# Tuning an antibody against a PRELI/MSF1 domain protein

Our target was a PRELI/MSF1 domain-containing protein from Hexacorallia: MRSLDFQYIFKHPFEIVVRAYFQKYTSGKDQNVTSITVIEHKQDPKTGEEYILRRGTCANILPAVFRRFCPSAVVEVEEEAWLKRKERILHLHSYNITGSSYVKLEEYSTYTQSNLNDNWTVMEQRGVITADGLGPILGRMLESFSIHVFKCGADKGFTIMEDLLMAMNTVSSSV

The starting binder was this antibody Fv: VH: QVQLQESGPGLVKPSETLSLTCTVSGFSVKKNSWHWVRQAPGKGLEWLGVIYQRGDANYNTPFTSRLTISVDTSKNQFSLKLSSVTAADTAVYYCARFGDATLDHWGQGTLVTVSS VL: EIVLTQSPDFQSVTPKEKVTITCRASQSVRNMLHWYQQKPDQSPKLLIKHIDTLVSGIPSRFSGSGSGTDFTLTINSLEAEDAATYYCQQNYGSQATFGQGTKLEIK

Backbone model:
Amino acid sequence: MRSLDFQYIFKHPFEIVVRAYFQKYTSGKDQNVTSITVIEHKQDPKTGEEYILRRGTCANILPAVFRRFCPSAVVEVEEEAWLKRKERILHLHSYNITGSSYVKLEEYSTYTQSNLNDNWTVMEQRGVITADGLGPILGRMLESFSIHVFKCGADKGFTIMEDLLMAMNTVSSSV
Amino acid sequence: QVQLQESGPGLVKPSETLSLTCTVSGFSVKKNSWHWVRQAPGKGLEWLGVIYQRGDANYNTPFTSRLTISVDTSKNQFSLKLSSVTAADTAVYYCARFGDATLDHWGQGTLVTVSS
Amino acid sequence: EIVLTQSPDFQSVTPKEKVTITCRASQSVRNMLHWYQQKPDQSPKLLIKHIDTLVSGIPSRFSGSGSGTDFTLTINSLEAEDAATYYCQQNYGSQATFGQGTKLEIK
């Protein structure tokens, strides 16, 4: 099992950052995400807390040496979201469905309002990689490859988010 | 408002375990991540590790085998244990709160000397 | 590991002068670059967070700038109380690191 952590700050209010996040994979800016669909959206009538389940597909970017364990052209993924609008907290859990018997890729993310600036949003993210059934050599190789993919994906994700947030400020300037 | 105070023995013998506690006042220890940083005499700041709000820790690579950071929510404290110490571990040890992705509040520091 | 290299290591300065301290990262740290002040026998104090945001209570003579890998701390009119060691720090990845420090002394 390998893990990797990231932190980031968006110099934008929580509500706008959350809106940008839910557009991140539908915006067309992430070319590796080929589809994403809301499967379930529940709201607690007492607290207003929301649960959102999305299912999507990504391009399979595994190197040839690993493709025999996951030969599909696409990888199916799920994303769980817990949104607490009053507390200004968003929790996210994403994981692969395709190939999960051999490698489980999980991402945990939290977006929260900054304690020091009400117009900022703090993001924390953890990737967890568990390889099983590939043996010690191929398992460690896949974990190392997956760590590199998480690093690149996080950095790309921050760029996409900043682009979306910039575009939203331009449009919302109708104030 | 938020205050951090390090405590523990100022003198530790070589090969023993250095043990420090940070007492947090004016804020709940379970609401944030918490860091340890040290400074050898006349040297710069060295990051040691963090305990995350979710309960797991991350350590600076050279310390991975010797360092443990833990939280005691009942006492509103977090702790550092550094095993197998040498003279190179002589330093001022600081605890710090992680807020807005920065170390926004620091303790006063406590000097720990490793000597026979 | 992301290495932060500060320049200069040491500077002796006259009050009221402009002081510039640089910090260079071995790879991009995006906006996750912060500046700390440490006066003799004191704990570090956060001055500037996220490149350019001044912490509440810090005098406006302090400012930060830069992007990606190259960052600058500026003191526009040095006061005697600003004699201290200054550190940059990054925490973009899993491992936080500090620059080696820049010591400012008053002439």

The site centred on a target strand, Leu4 to Ile9. Nearby lay strand residues Val122, Glu124 and Arg126, loop residues Lys11, Ser114 to Leu116 and Trp120, and helical residues Lys151, Asp155, Phe158 and Thr159.

Antibody residues carry H: or L: for the heavy or light chain, target residues have no prefix, and numbering is sequential along each chain. Every structure here was predicted, and every outcome came from scoring those models rather than from measurement.

## 1. H:A101F

We begin in CDR-H3, where H:Ala101 had no stable target contact. Phenylalanine was inferior by the score. The mutant could not be placed confidently, perhaps because the ring was too bulky.

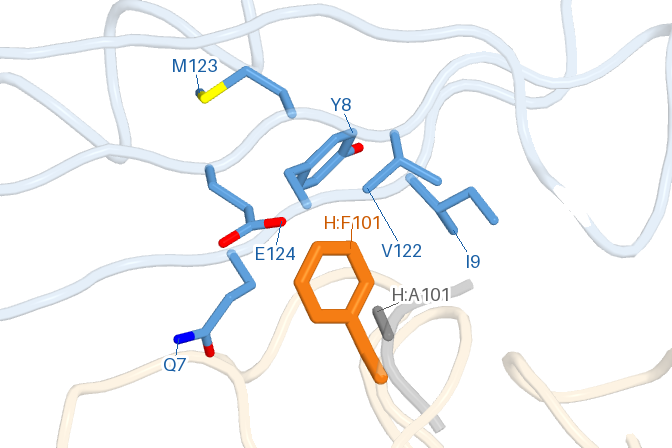
H:A101F near target Gln7, Val122 and Glu124, with the old side chain gray, the new one orange and target residues blue. The close-ups each come from a single predicted structure, whose polar contacts are dashed; the text counts only contacts that most of the models share.

## 2. H:R54E

In CDR-H2, H:Arg54 formed a salt bridge with Asp5 while lying against the similarly charged Arg126. Reversing its charge brought a predicted loss. No reliable pose emerged; repulsion from Asp5 may have outweighed any attraction to Arg126.

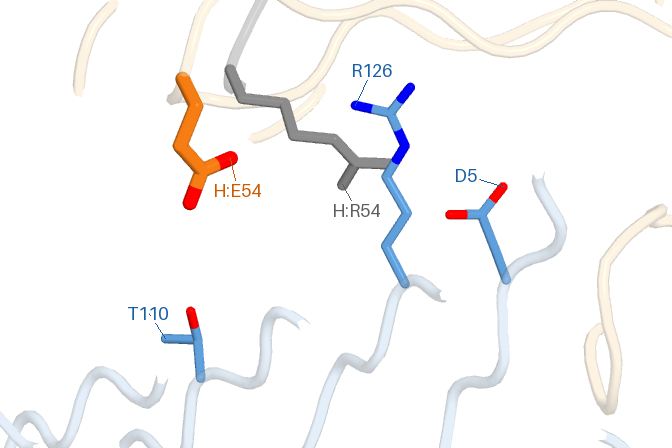
H:R54E with target Asp5 and Arg126.

## 3. L:S94Y

L:Ser94 in CDR-L3 shared a backbone-to-backbone hydrogen bond with Asp5. By the score, tyrosine was inferior. The pose became uncertain, possibly because a large ring disturbed that close backbone approach.

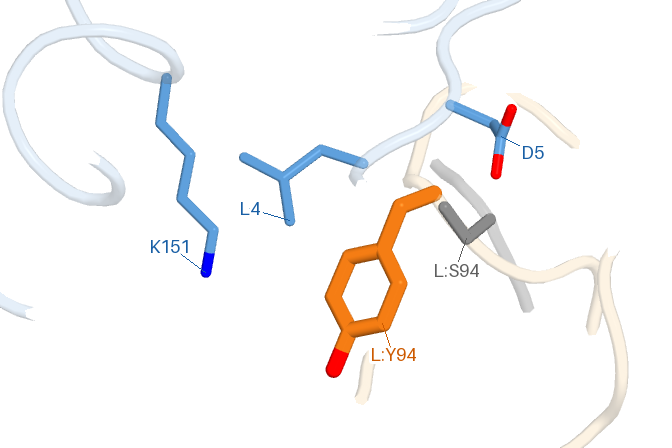
L:S94Y beside target Leu4, Asp5 and Lys151.

## 4. L:N31L

L:Asn31 in CDR-L1 rested on Tyr8 and hydrogen-bonded to the Ile9 backbone. Leucine gave a predicted loss, with no dependable pose. Its side chain cannot make that bond, which was a likely cause.

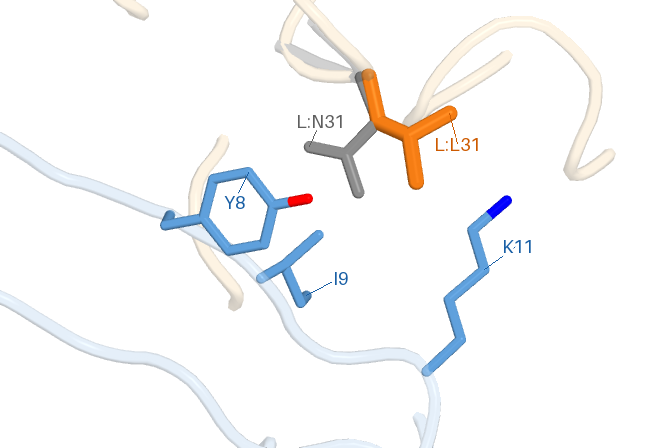
L:N31L laid onto the earlier design's pose, with target Tyr8, Ile9 and Lys11.

## 5. H:A101L + L:Q95P

Neither H:Ala101 nor L:Gln95, in CDR-L3, touched the target consistently. Together these substitutions produced a large predicted gain, and the mutant became the running best.

H:Leu101 packed against Gln7, Val122 and Glu124, while L:Pro95 made no lasting contact. H:Tyr52 gained a hydrogen bond to Asp5, though a few contacts elsewhere disappeared. Leucine plausibly filled a gap, and proline may have stiffened its loop, but we cannot divide the credit.

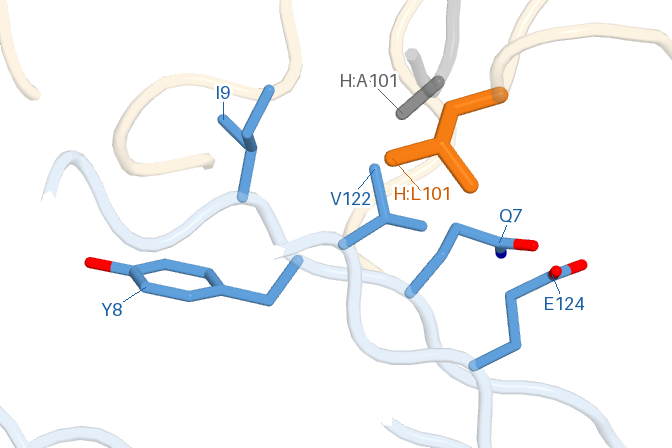
H:A101L among target Gln7, Val122 and Glu124.

## 6. H:R54Y + H:N58Q

In the running best, H:Arg54 touched Tyr108 and lay near Arg126, while its CDR-H2 neighbour H:Asn58 hydrogen-bonded to Asp5 and the Ser3 backbone. This mutant was far inferior by the score and had no convincing pose. The longer glutamine may have misplaced those bonds, or removing arginine may have hurt.

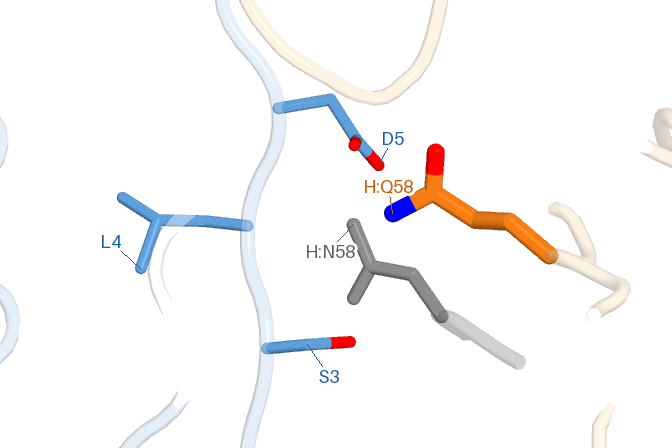
H:N58Q beside target Ser3, Leu4 and Asp5.

## 7. H:F98H + L:K49F

H:Phe98 in CDR-H3 leaned on Gln7, and framework residue L:Lys49 on Leu116. A large predicted loss followed their replacement. L:Phe49 still reached Leu116, but H:His98 let go of Gln7. That suggested lost packing as a cause, although neither substitution was tested alone.

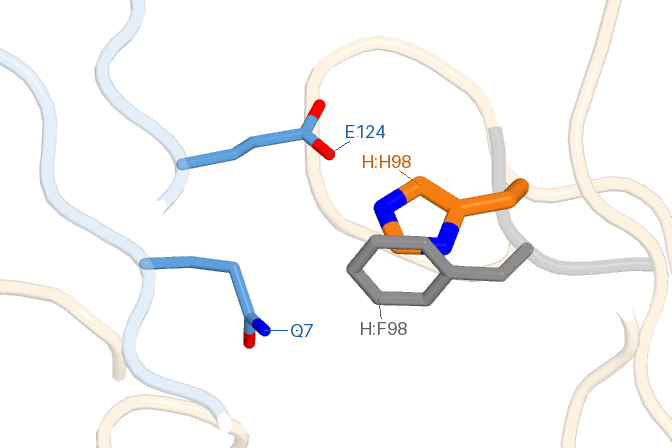
H:F98H with target Gln7 and Glu124.

## 8. L:T53E

L:Thr53 in CDR-L2 only grazed Trp120. Glutamate proved far inferior by the score, leaving the complex unresolved. So light a contact did not explain so large an effect.

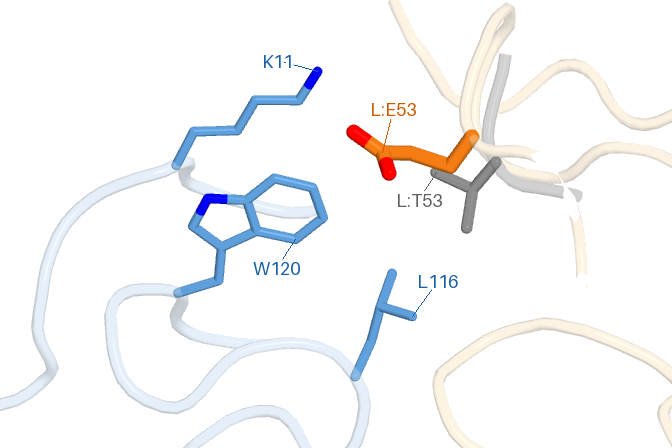
L:T53E near target Lys11, Leu116 and Trp120.

## 9. H:Y52E

H:Tyr52 in CDR-H2 hydrogen-bonded to Asp5 and packed against both it and Arg126. With glutamate, the predicted loss was large. H:Glu52 sat near Glu124, and the salt bridge from H:Asp56 to Arg126 vanished. Charge repulsion probably compounded the removal of the ring.

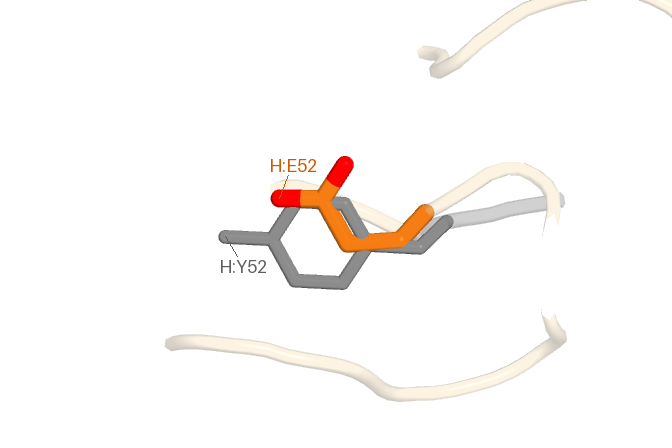
H:Y52E, with the old binder laid onto the new pose and no target residue close enough to draw.

## 10. H:L101Y + L:H50W

H:Leu101 contacted Gln7, Val122 and Glu124, and L:His50 in CDR-L2 touched Ile9. Enlarging both made a mutant far inferior by the score, without a trustworthy pose. Crowding would fit the earlier phenylalanine result at H:101, though tryptophan could also have been responsible.

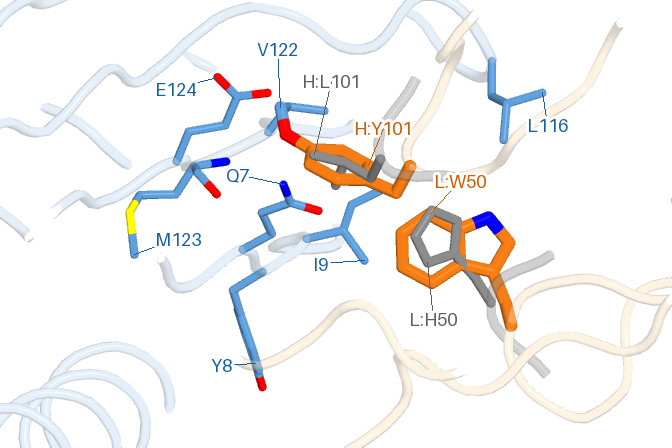
H:L101Y + L:H50W around target Gln7, Ile9, Val122 and Glu124.

## 11. L:N31D

We return to L:Asn31, which still bonded to the Ile9 backbone. Aspartate caused a large predicted loss, and placement was uncertain. It matches asparagine in size but, like leucine, lacks a side-chain hydrogen-bond donor, so the amide was probably what mattered.

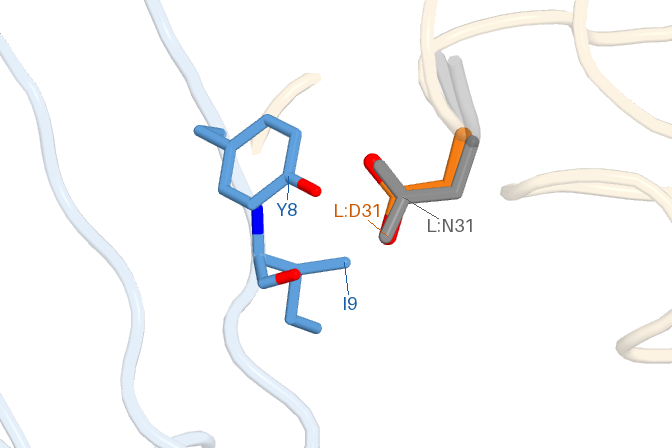
L:N31D laid onto the earlier design's pose, beside target Tyr8 and Ile9.

## 12. H:G99Y

H:Gly99 in CDR-H3 had no regular partner on the target. The tyrosine mutant was superior by the score and became the running best. Its ring lay against Asn115 and Leu116, and neighbouring H:Asp100 regained a hydrogen bond to Ser114. Better coverage of this loop apparently outweighed L:Lys49 losing touch with Leu116.

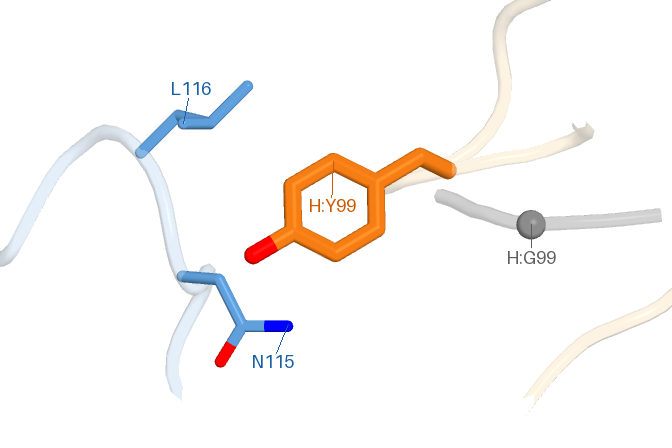
H:G99Y with target Asn115 and Leu116.

## 13. L:Y92N

L:Tyr92 in CDR-L3 packed against Tyr8 and Phe158 and hydrogen-bonded to Asp155. Asparagine brought a large predicted loss. No credible pose was found; presumably the short amide could not replace both the aromatic surface and the hydroxyl's reach.

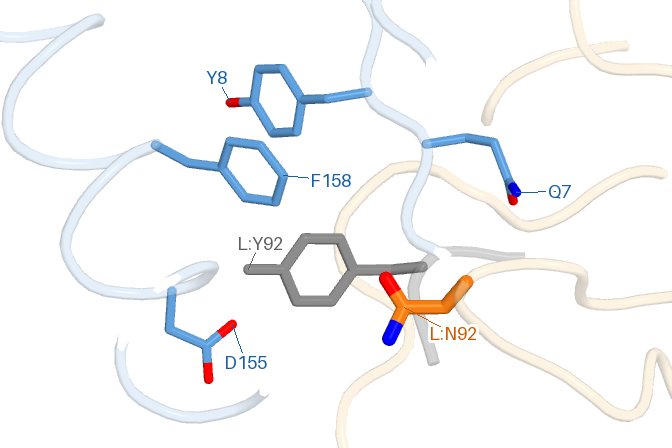
L:Y92N among target Tyr8, Asp155 and Phe158.

## 14. L:G93I

Next door, L:Gly93 made no persistent contact. Isoleucine delivered a predicted gain and was carried forward. It nestled against Leu4, Phe6 and Lys151, likely burying exposed nonpolar surface. New hydrogen bonds joined L:Gln27 to Lys151 and L:Asn91 to Gln7, while H:Arg54 lost its contacts with Asp5 and Arg126.

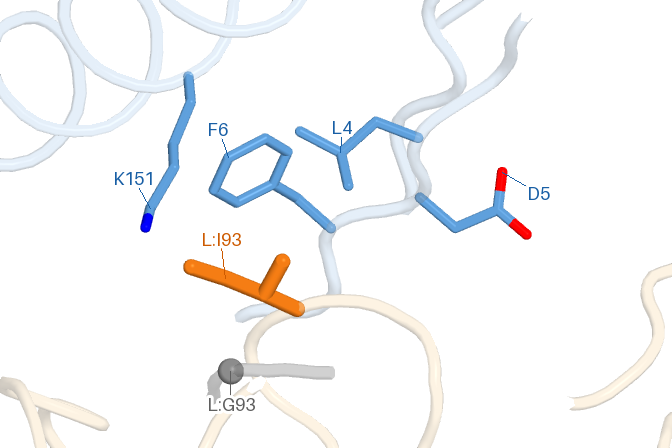
L:G93I beside target Leu4, Phe6 and Lys151.

## 15. H:F98S + L:I93Y

H:Phe98 rested on Gln7, and L:Ile93 on Leu4, Phe6 and Lys151. The double mutant was inferior to the running best by the score. Tyrosine kept isoleucine's partners, whereas serine lost Gln7. This again pointed toward a role for H:Phe98, without isolating it.

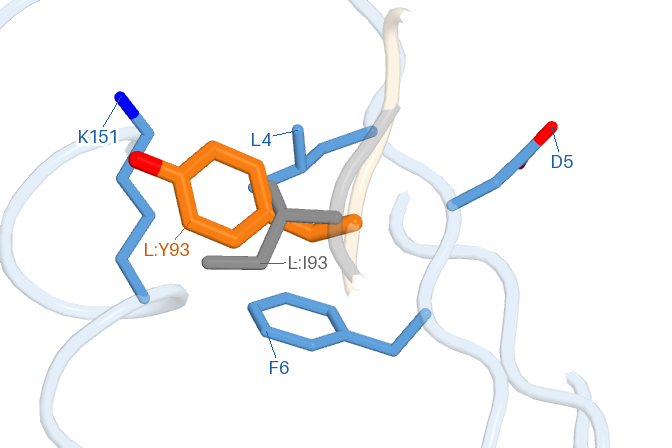
L:I93Y near target Leu4, Phe6 and Lys151.

## 16. L:M32Q + L:I93G

L:Met32 in CDR-L1 lay against Gln7 and Tyr8, while L:Ile93 covered Leu4, Phe6 and Lys151. Here the predicted loss was large. Glutamine retained methionine's partners, but glycine merely brushed Asp5, and the bond from L:Gln27 to Lys151 disappeared. Uncovering that patch probably contributed.

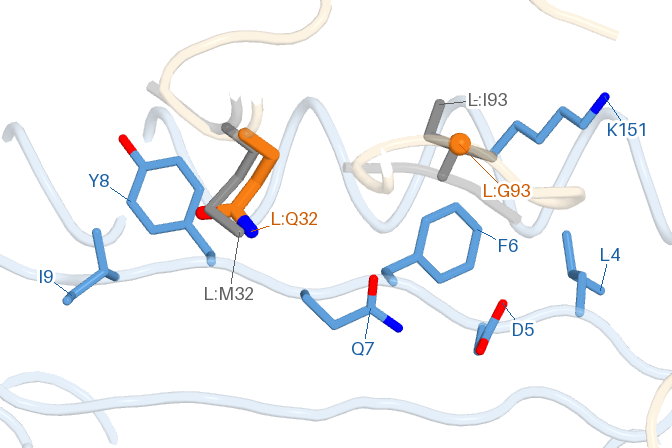
L:M32Q + L:I93G with target Leu4, Phe6, Gln7, Tyr8 and Lys151.

## 17. L:M32Q

This mutant changed only L:Met32, the partner of Gln7 and Tyr8. It was inferior by the score. Glutamine touched the same residues, so the contacts did not explain the result, though methionine's less polar surface may have suited Tyr8 better. The loss was smaller than in the preceding pair, supporting a separate contribution from L:Ile93.

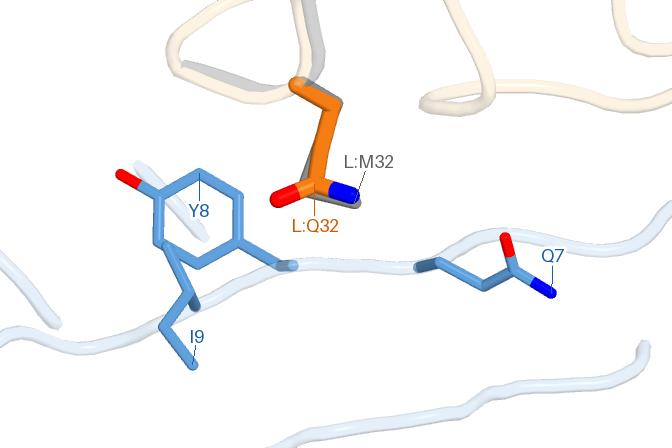
L:M32Q beside target Gln7, Tyr8 and Ile9.

## What the predictions favored

The overall best carried H:G99Y + H:A101L + L:G93I + L:Q95P. It was far superior to the start by the score, with a confidently predicted interface.

Its sequence was: VH: QVQLQESGPGLVKPSETLSLTCTVSGFSVKKNSWHWVRQAPGKGLEWLGVIYQRGDANYNTPFTSRLTISVDTSKNQFSLKLSSVTAADTAVYYCARFYDLTLDHWGQGTLVTVSS VL: EIVLTQSPDFQSVTPKEKVTITCRASQSVRNMLHWYQQKPDQSPKLLIKHIDTLVSGIPSRFSGSGSGTDFTLTINSLEAEDAATYYCQQNYISPATFGQGTKLEIK

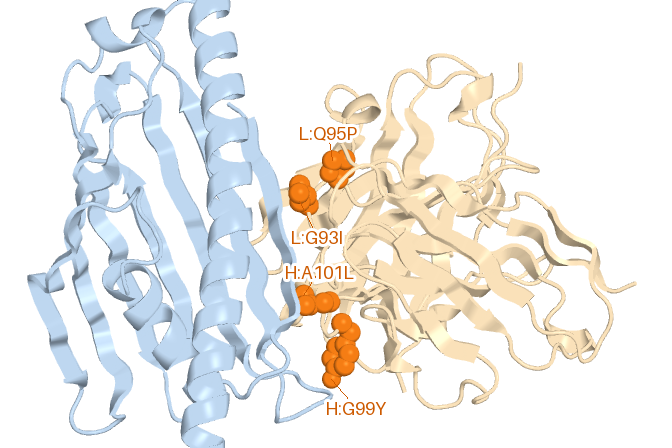
The whole final complex, with the target pale blue, the binder pale orange and side chains that differ from the start as orange spheres.

So what did this target want? The predictions favored adding packing where small residues had made no steady contact: leucine at H:101 against Gln7, Ile9, Val122 and Glu124, tyrosine at H:99 against Asn115 and Leu116, and isoleucine at L:93 against Leu4, Phe6 and Lys151. The leucine's benefit was never separated from that of L:Pro95.

They also favored keeping the partners of the central strand: tyrosines at H:52 and L:92, a hydrogen-bond-donating amide at L:31, methionine at L:32, a small serine at L:94 and probably phenylalanine at H:98. Around these, the model retained salt bridges from H:Asp56 to Arg126, L:Arg30 to Asp155 and L:Asp52 to Lys11, although those positions were never varied.

The predictions argued against new acidic residues at H:52, H:54, L:31 and L:53, against aromatic rings at H:101 and L:94, and against trading established nonpolar packing for polar side chains.